# A nanobody against an acidic face of nucleoid-associated protein A2V71_04020

The surface covered on nucleoid-associated protein A2V71_04020, from candidate-phyla bacteria, comprised a glutamate-rich strand, the helix leading into it, and parts of neighboring strands and another helix. All structures and binding outcomes were predicted computationally, and none was measured.

Target sequence: MFDKAKQLYGLQKKARAIQKELKETEVEAKAANGLVSVVFNGEQHIQEVLIDESLLKPENKRDLEKALQQCVAEAISRVQAIASEKMKAIAGDLNIPGM

Starting nanobody sequence: QVQLVESGGGSVQAGGSLRLSCAASGRTSSIFLMAWFRQAPGKERENVAVISRNGRRTYYAESVKGRFTISRDNAKNTVYLQMNSLKPEDTAVYYCAAIDREVSVRFKPESYDYWGQGTQVTVSS

Computed backbone of the complex, before any changes:
């Protein structure tokens, strides 16, 4: 009983530290030869979208839509992998029986 | 590779101002973030301010918000730190740093690939 309460407190403290680190983690993904980029933080909050002015013409609509989809998908995938790795480290550090 | 050279350090009385410069050279187009760190004697190196490649995103340590401003001049590949209302606790060696990866933890020194040699800032009472 007492040992489980101590383990829970330790887990909560480490989870807060990881959440702060994730908030300050940034991931940039680029497409269209660098003419389109997005930045997400480690909490999957978008921080910036950049589109080069040369793409802001009607004939580039499809290329721009594809580039944005690619950027967002890549950024989210990379952020989720980073968060997963950090959460796995918490579980291993606490060495909780049956987990 | 990227090379970073700081300048503008010196001595000033409390309440004064200094402007630090960091000139970047080499493969600067790959830089994702640039930052200022500082290290006072007996203390760990700490982040002061961060600026994105295009200058649109800036971040500050709580202890310097409202007093320090990070900016950049893309034509000169130079990042600046304007330090106003200086206090004795701002005394430190100030380092310019850069990340050339697309993934970073902006306050952690180990995320930064390139470092300048540092410039001393001394604030007297």
């Amino acid at each position: 009983m007492f040992d489980k309460a101590k383990q829970l407190y330790g887990l909560q403290k480490k989870a807060r530290a990881i959440q702060k680190e994730l908030k300050e983690t940034e991931v940039e993904a680029k497409a269209a030869n660098g003419l389109v980029s997005v930045v997400f933080n480690g909490e999957q909050h978008i921080q910036e979208v950049l589109i080069d002015e040369s793409l802001l013409k009607p004939e580039n609509k499809r290329d721009l839509e594809k580039a944005l989809q690619q950027c967002v998908a890549e950024a989210i995938s990379r952020v989720q992998a980073i968060a997963s790795e950090k959460m796995k480290a918490i579980a291993g550090d606490l060495n909780i029986p049956g987990m | 590779q990227v090379q970073l050279v700081e300048s503008g350090g010196g001595s000033v009385q409390a309440g004064g101002s200094l402007r630090l410069s960091c000139a970047a050279s080499g493969r600067t187009s790959s830089i994702f973030l640039m930052a200022w760190f500082r290290q006072a004697p007996g203390k760990e190196r700490e982040n002061v301010a961060v600026i994105s490649r295009n200058g649109r995103r800036t971040y500050y340590a709580e202890s310097v918000k409202g007093r320090f401003t990070i900016s950049r001049d893309n034509a000169k590949n130079t990042v600046y730190l304007q330090m106003n209302s200086l206090k004795p606790e701002d005394t430190a060696v100030y380092y310019c740093a850069a990340i050339d990866r697309e993934v970073s933890v902006r306050f952690k020194p180990e995320s930064y690939d390139y470092w300048g040699q540092g410039t001393q800032v001394t604030v007297s009472s």

Numbering ran sequentially along each chain, without an antibody scheme. The binder's CDR3 lay along the strand, making backbone hydrogen bonds to target Glu24, Glu26 and Glu28, while CDR1 and CDR2 reached across toward target Val39 and Glu48. Each mutant was made in the binder and compared with the template, the best design at that point.

## CDR3 at the helix–strand junction

The first mutation, p.Phe107Tyr, added a hydroxyl to a ring resting against target Glu24. In terms of predicted binding, it was an improvement, and the mutant became the template. Tyr107 touched target Glu21 as well, and binder Leu33 and Arg106 settled against target Glu26. A more polar ring probably suited these exposed carboxylates.

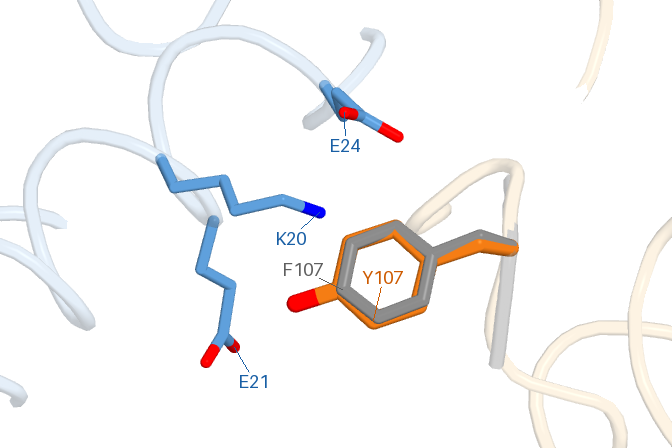
Mutation p.Phe107Tyr beside target Lys20, Glu21 and Glu24, with the old side chain gray, the new one orange and target residues blue. Only one of the repeated predictions is pictured each time, with dashes for its possible hydrogen bonds; the text counts only contacts that most of the models share.

Mutation p.Arg106Asn replaced an arginine that bonded to the backbone of target Glu24 and formed a salt bridge with target Glu26. The change greatly decreased computed affinity. No reliable binding arrangement emerged, plausibly because asparagine lacked the length and charge to engage these glutamates.

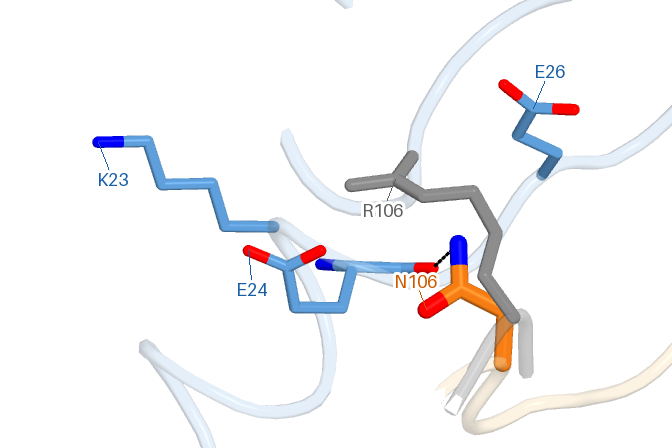
Mutation p.Arg106Asn with target Lys23, Glu24 and Glu26.

At the same position facing target Glu24 and Glu26, p.Arg106Lys substituted another basic residue. It rendered the modelled binder no more or less sticky and was not retained. Lysine kept the backbone bond and made salt bridges with both glutamates, suggesting that a long, positive side chain mattered more than arginine specifically.

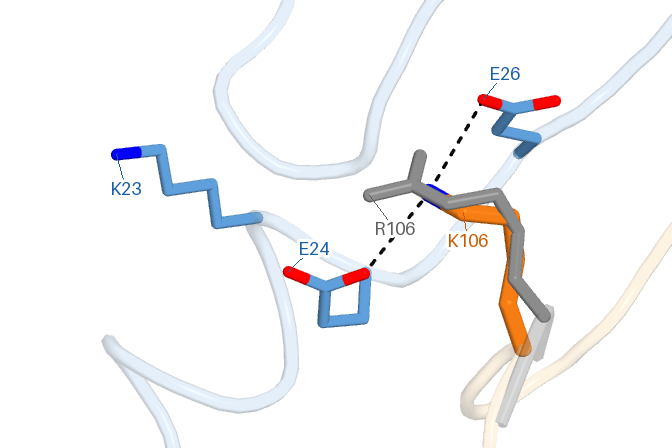
Mutation p.Arg106Lys with target Lys23, Glu24 and Glu26.

## CDR2 and the strand-pairing stretch of CDR3

In CDR2, p.Arg57Asn and p.Tyr59Gly removed an arginine bridging target Glu26 and Glu48 and a tyrosine grazing target Glu26 and Gln47. This mutant was predicted to bind far less strongly than the template. It could not be placed reliably. Loss of the salt bridges was a likely cause, although glycine may also have loosened the loop.

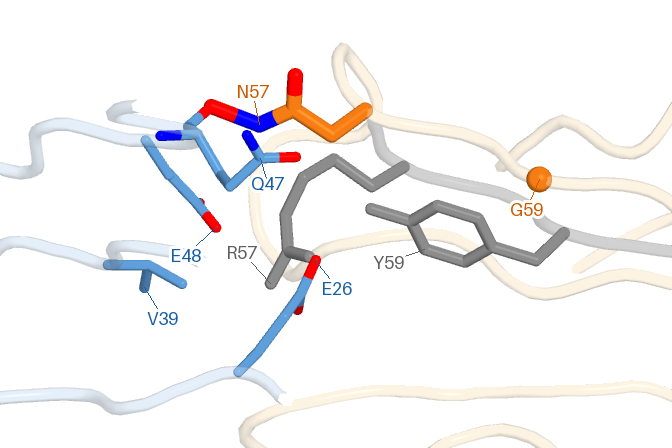
Mutations p.Arg57Asn and p.Tyr59Gly with target Glu26, Val39, Gln47 and Glu48.

Mutations p.Val103Phe and p.Ser104Asn altered a valine nestled against target Val27 and Ile82 and a serine paired with the backbone of target Glu26. The expected affinity trailed far behind the template's. Phe103 additionally reached target Thr25 and Asn104 kept the backbone bond, but binder Leu33 and Arg106 lost close contact with target Glu26. Either larger residue may have unsettled the loop.

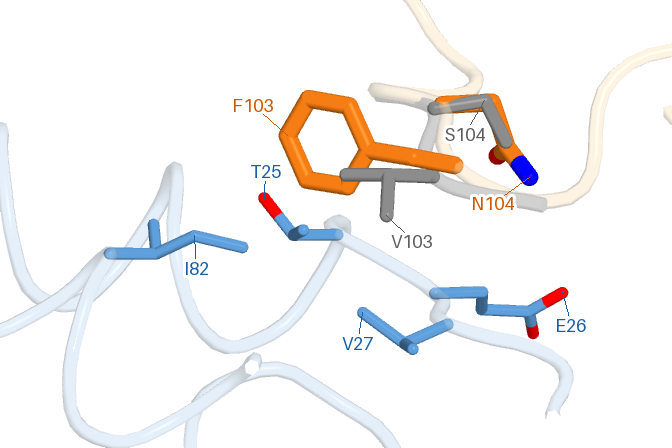
Mutations p.Val103Phe and p.Ser104Asn with target Thr25, Glu26, Val27 and Ile82.

Mutation p.Glu102Pro replaced a glutamate that bonded to the backbone of target Glu28 and paired with target Arg78, close to the like-charged target Glu74. For predicted binding it was neither a gain nor a loss, and the template stood. Proline preserved the backbone bond and leaned on target Arg78. Relief of repulsion may have offset the lost salt bridge.

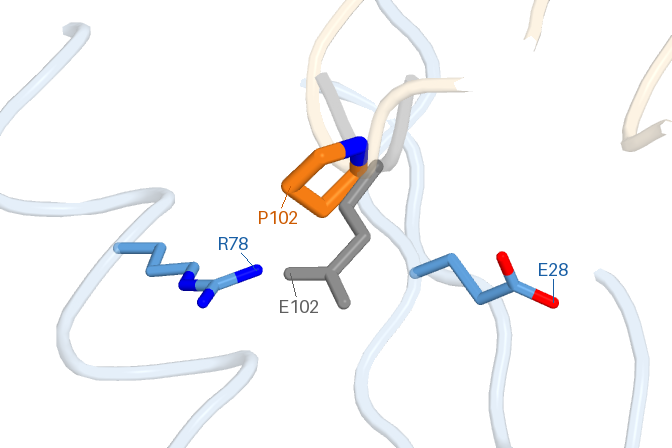
Mutation p.Glu102Pro with target Glu28 and Arg78.

Next, p.Lys108Tyr exchanged the lysine that formed a salt bridge with target Glu21. The change decreased computed affinity. Tyrosine lay against that glutamate and hydrogen-bonded to it, but a neutral donor was apparently a poorer partner than a positive charge.

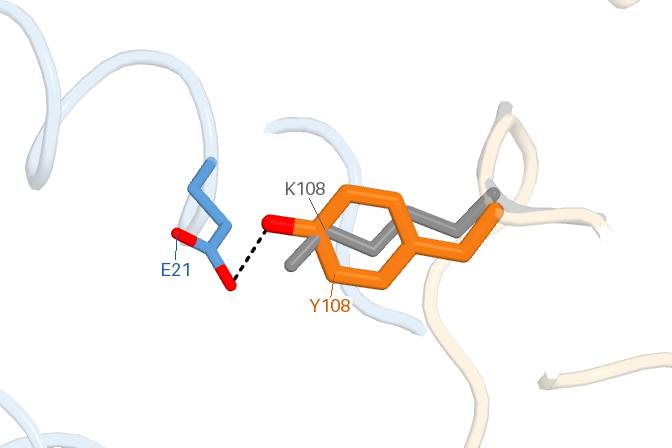
Mutation p.Lys108Tyr with target Glu21.

Mutation p.Ser104Phe put a ring on the residue whose backbone paired with target Glu26. It left the modelled binder less sticky. The pairing survived and the ring met target Glu26, while binder Phe32 and Leu33 lost contact with that residue. The added bulk probably crowded CDR1 away.

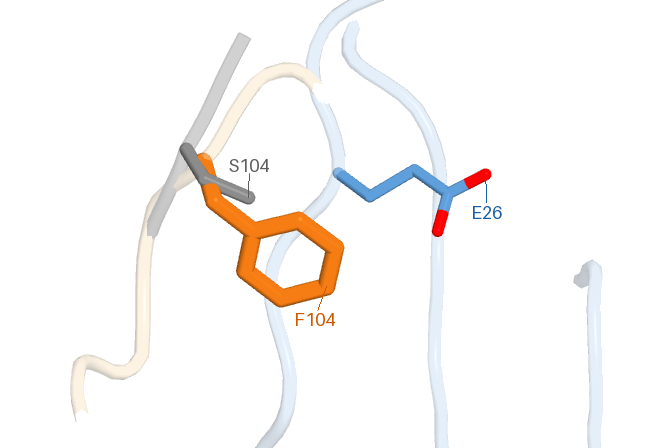
Mutation p.Ser104Phe with target Glu26.

## The loops surrounding target Glu26

Mutations p.Arg56Ala and p.Arg106Lys changed an arginine skimming target Glu48 and Leu50 and the arginine bridged to target Glu26. The mutant was predicted to bind much less strongly than the template. Lys106 again paired with target Glu24 and Glu26, and Ala56 only brushed target Glu48. Because the lysine alone had been neutral, alanine or the combination was implicated, though the contacts did not explain why.

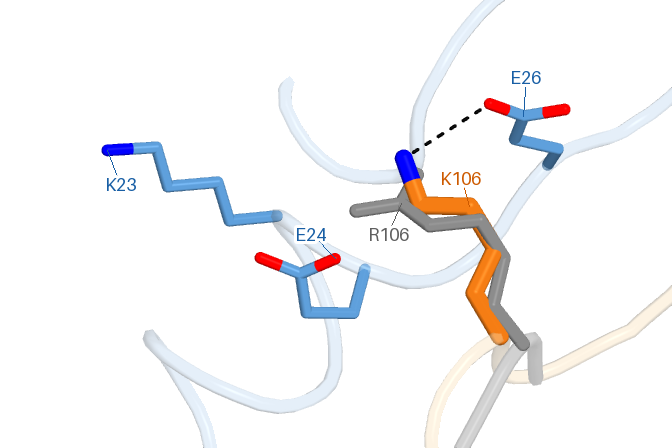
Mutation p.Arg106Lys, from the mutant also carrying p.Arg56Ala, with target Lys23, Glu24 and Glu26.

Mutations p.Phe32Arg and p.Glu102Tyr replaced a ring lying over target Glu26, Glu28 and Val39 and the glutamate paired with target Arg78. The expected affinity roughly equalled the template's, and neither was kept. Arg32 formed salt bridges with target Glu26 and Glu28, while Tyr102 held the backbone bond and touched target Glu28 and Lys30. These gains may have balanced the contacts surrendered.

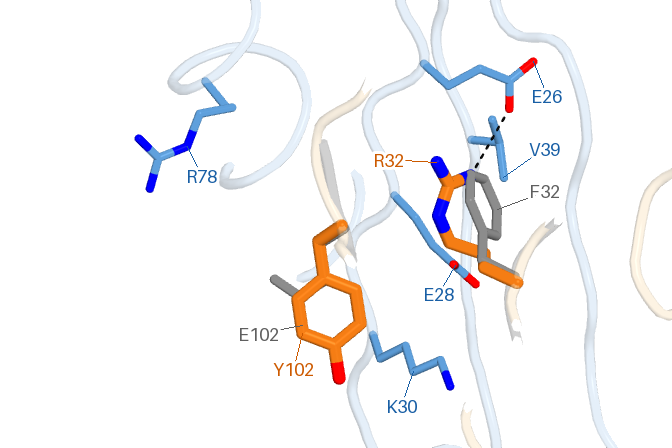
Mutations p.Glu102Tyr and p.Phe32Arg with target Glu26, Glu28, Lys30, Val39 and Arg78.

That same ring was changed by p.Phe32Pro, together with p.Arg57Tyr at the arginine linking target Glu26 and Glu48. In predicted binding, the pair was a large step backward. No dependable complex was obtained. Tyrosine could not supply the salt bridges, and proline may have distorted CDR1, but their effects were not separated.

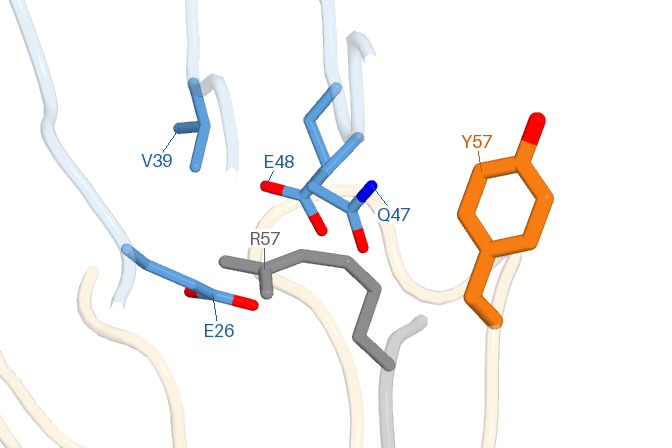
Mutation p.Arg57Tyr, from the mutant also carrying p.Phe32Pro, with target Glu26, Val39, Gln47 and Glu48.

Mutation p.Arg106Ile placed a branched hydrophobic residue where arginine had engaged target Glu24 and Glu26. The change sharply decreased computed affinity. Isoleucine kept the backbone bond and touched target Glu26 without a salt bridge. Alongside the asparagine and lysine mutants, this pointed to a need for positive charge here.

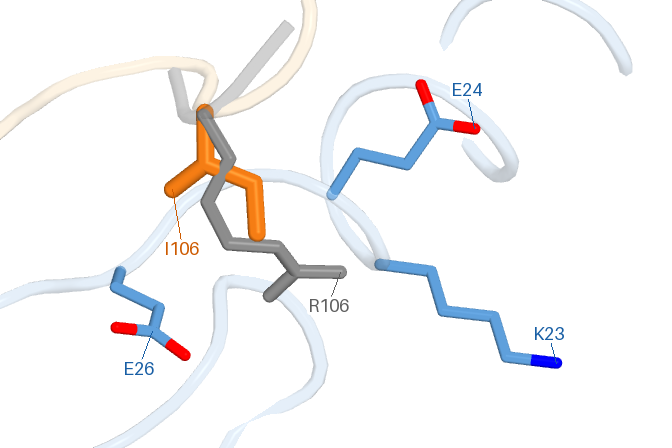
Mutation p.Arg106Ile with target Lys23, Glu24 and Glu26.

Mutations p.Leu33Phe and p.Val105Ser altered a leucine against target Glu26 and a valine against target Glu21. They rendered the modelled binder far less sticky. Phe33 still met target Glu26, but binder Arg106 fitted less closely there, and Ser105 made only glancing contacts. Crowding by the ring, loss of the valine's surface, or both could have been responsible.

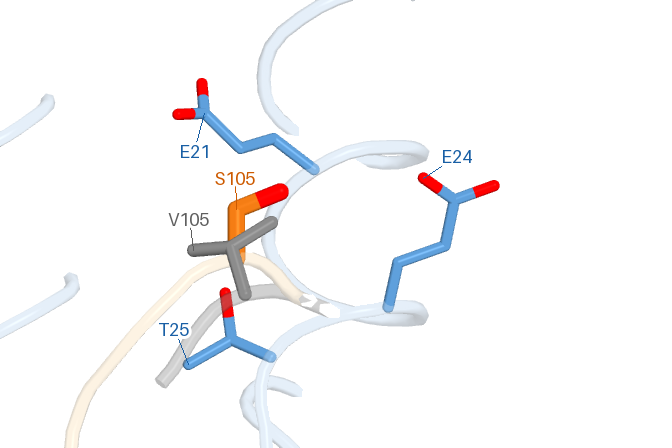
Mutation p.Val105Ser, from the mutant also carrying p.Leu33Phe, with target Glu21, Glu24 and Thr25.

The leucine touching target Glu26 was then changed alone, by p.Leu33Tyr. This mutant was predicted to bind far less strongly than the template. Tyrosine gained a hydrogen bond to target Glu26, yet binder Phe32 and Arg106 no longer fitted snugly against that glutamate. An aromatic ring seemed too large for this position, even with the added bond.

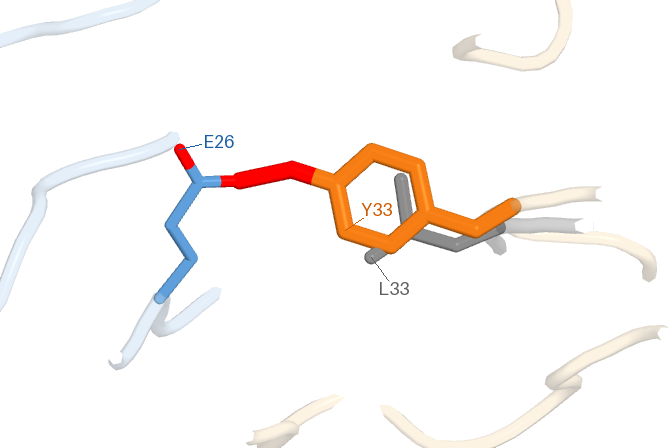
Mutation p.Leu33Tyr with target Glu26.

## CDR2 and the flanks of the site

Mutations p.Asn54Pro and p.Lys108Ala removed a hydrogen bond to target Glu48 and the salt bridge to target Glu21. The expected affinity trailed the template's. Pro54 rested against target Glu48 and Leu50, and binder Arg56 gained a salt bridge to the former, but Ala108 had no lasting contact. The decline fitted the earlier cost of losing Lys108, although proline may have contributed.

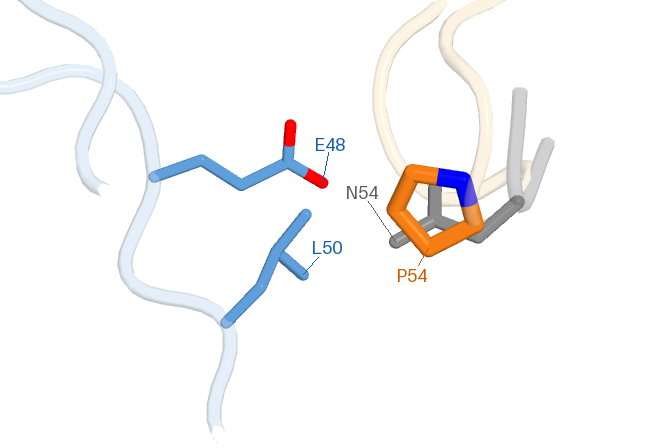
Mutation p.Asn54Pro, from the mutant also carrying p.Lys108Ala, with target Glu48 and Leu50.

Mutations p.Tyr59Arg and p.Tyr107Lys replaced one tyrosine grazing target Glu26 and Gln47 and another covering target Glu21 and Glu24. For predicted binding, this was a major step backward. Arg59 hydrogen-bonded to target Gln47, and Lys107 paired with target Glu24 but left Glu21. Extra positive charge apparently did not compensate for losing one or both rings.

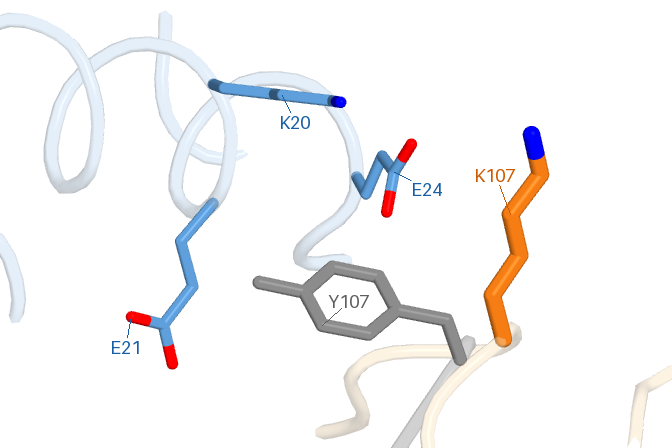
Mutation p.Tyr107Lys, from the mutant also carrying p.Tyr59Arg, with target Lys20, Glu21 and Glu24.

Mutations p.Phe32Val and p.Arg56Leu changed the ring over target Glu26, Glu28 and Val39 and the arginine skimming target Glu48 and Leu50. Together they increased computed affinity, and this mutant became the template. Val32 merely brushed target Glu28, Leu56 made no persistent contact, and binder Asn54 lost its bond to target Glu48. However, binder Arg53 moved clear of the like-charged target Lys30 and engaged target Ser37, Glu48 and Leu50. That rearrangement probably underlay the gain, though neither mutation could be credited individually.

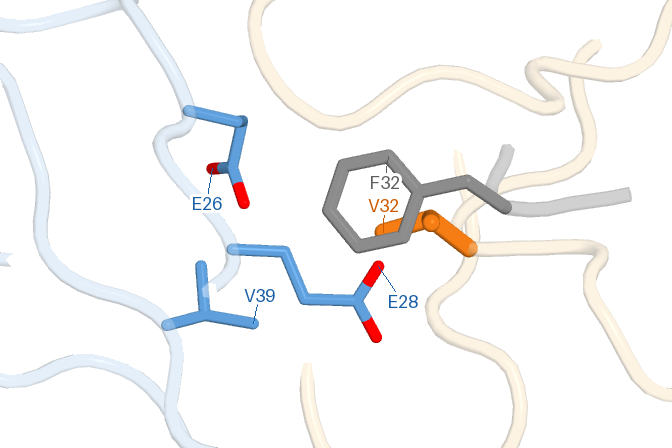
Mutation p.Phe32Val, from the mutant also carrying p.Arg56Leu, with target Glu26, Glu28 and Val39.

On this template, p.Arg57His replaced the arginine bridging target Glu26 and Glu48, while p.Tyr107Phe restored the original ring beside target Glu21 and Glu24. The pair rendered the modelled binder much less sticky. No trustworthy placement was found. Since the starting design had docked with Phe107, the shorter, mostly uncharged histidine was the likelier cause.

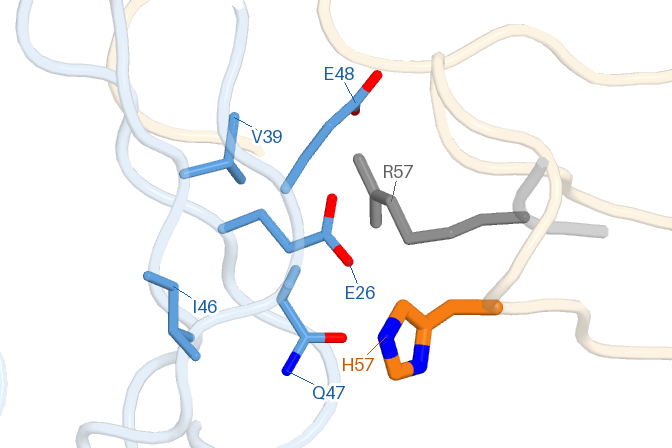
Mutation p.Arg57His, from the mutant also carrying p.Tyr107Phe, with target Glu26, Val39, Ile46, Gln47 and Glu48.

Mutations p.Arg53Thr and p.Arg106Lys altered the arginine now linking target Glu28 and Glu48 and the one paired with target Glu26. The mutant was predicted to bind far less strongly than the template. Its position on the target was unresolved. Lysine had been tolerated on the previous template, so suspicion fell on threonine, which could not reproduce the salt bridges of Arg53.

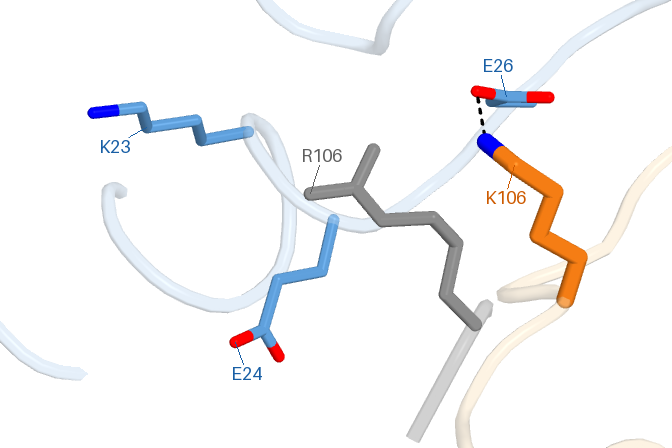
Mutation p.Arg106Lys, from the mutant also carrying p.Arg53Thr, with target Lys23, Glu24 and Glu26.

## The interface as a whole

The best design carried p.Phe32Val, p.Arg56Leu and p.Phe107Tyr. It was predicted to bind far better than the starting nanobody, with moderate confidence in the modelled interface.

Final nanobody sequence: QVQLVESGGGSVQAGGSLRLSCAASGRTSSIVLMAWFRQAPGKERENVAVISRNGLRTYYAESVKGRFTISRDNAKNTVYLQMNSLKPEDTAVYYCAAIDREVSVRYKPESYDYWGQGTQVTVSS

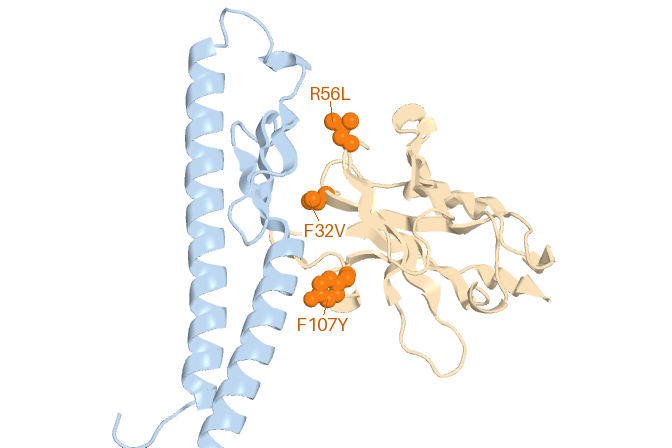
The final complex, with the target pale blue, the binder pale orange and side chains differing from the start as orange spheres.

The predictions favored CDR3 backbone pairing with target Glu24, Glu26 and Glu28, supported by long, basic side chains. Binder position 106 needed arginine or lysine facing target Glu26, and Lys108 suited target Glu21. Binder Arg53 and Arg57 appeared to anchor CDR2 by linking target Glu48 to Glu28 and Glu26, respectively, although both were changed only in double mutants.

Between these charges, the models favored compact binder residues: Leu33 and Ser104 near target Glu26 and, less certainly, Val103 against target Val27 and Ile82 and Val105 against target Glu21. Tyrosine was preferred at binder position 107, and Val32 with Leu56 was favored as a pair, whereas position 102 tolerated varied side chains. The changes to avoid were neutralizing the anchoring charges, placing rings at binder position 33 or 104, and trading both Tyr59 and Tyr107 for further charge.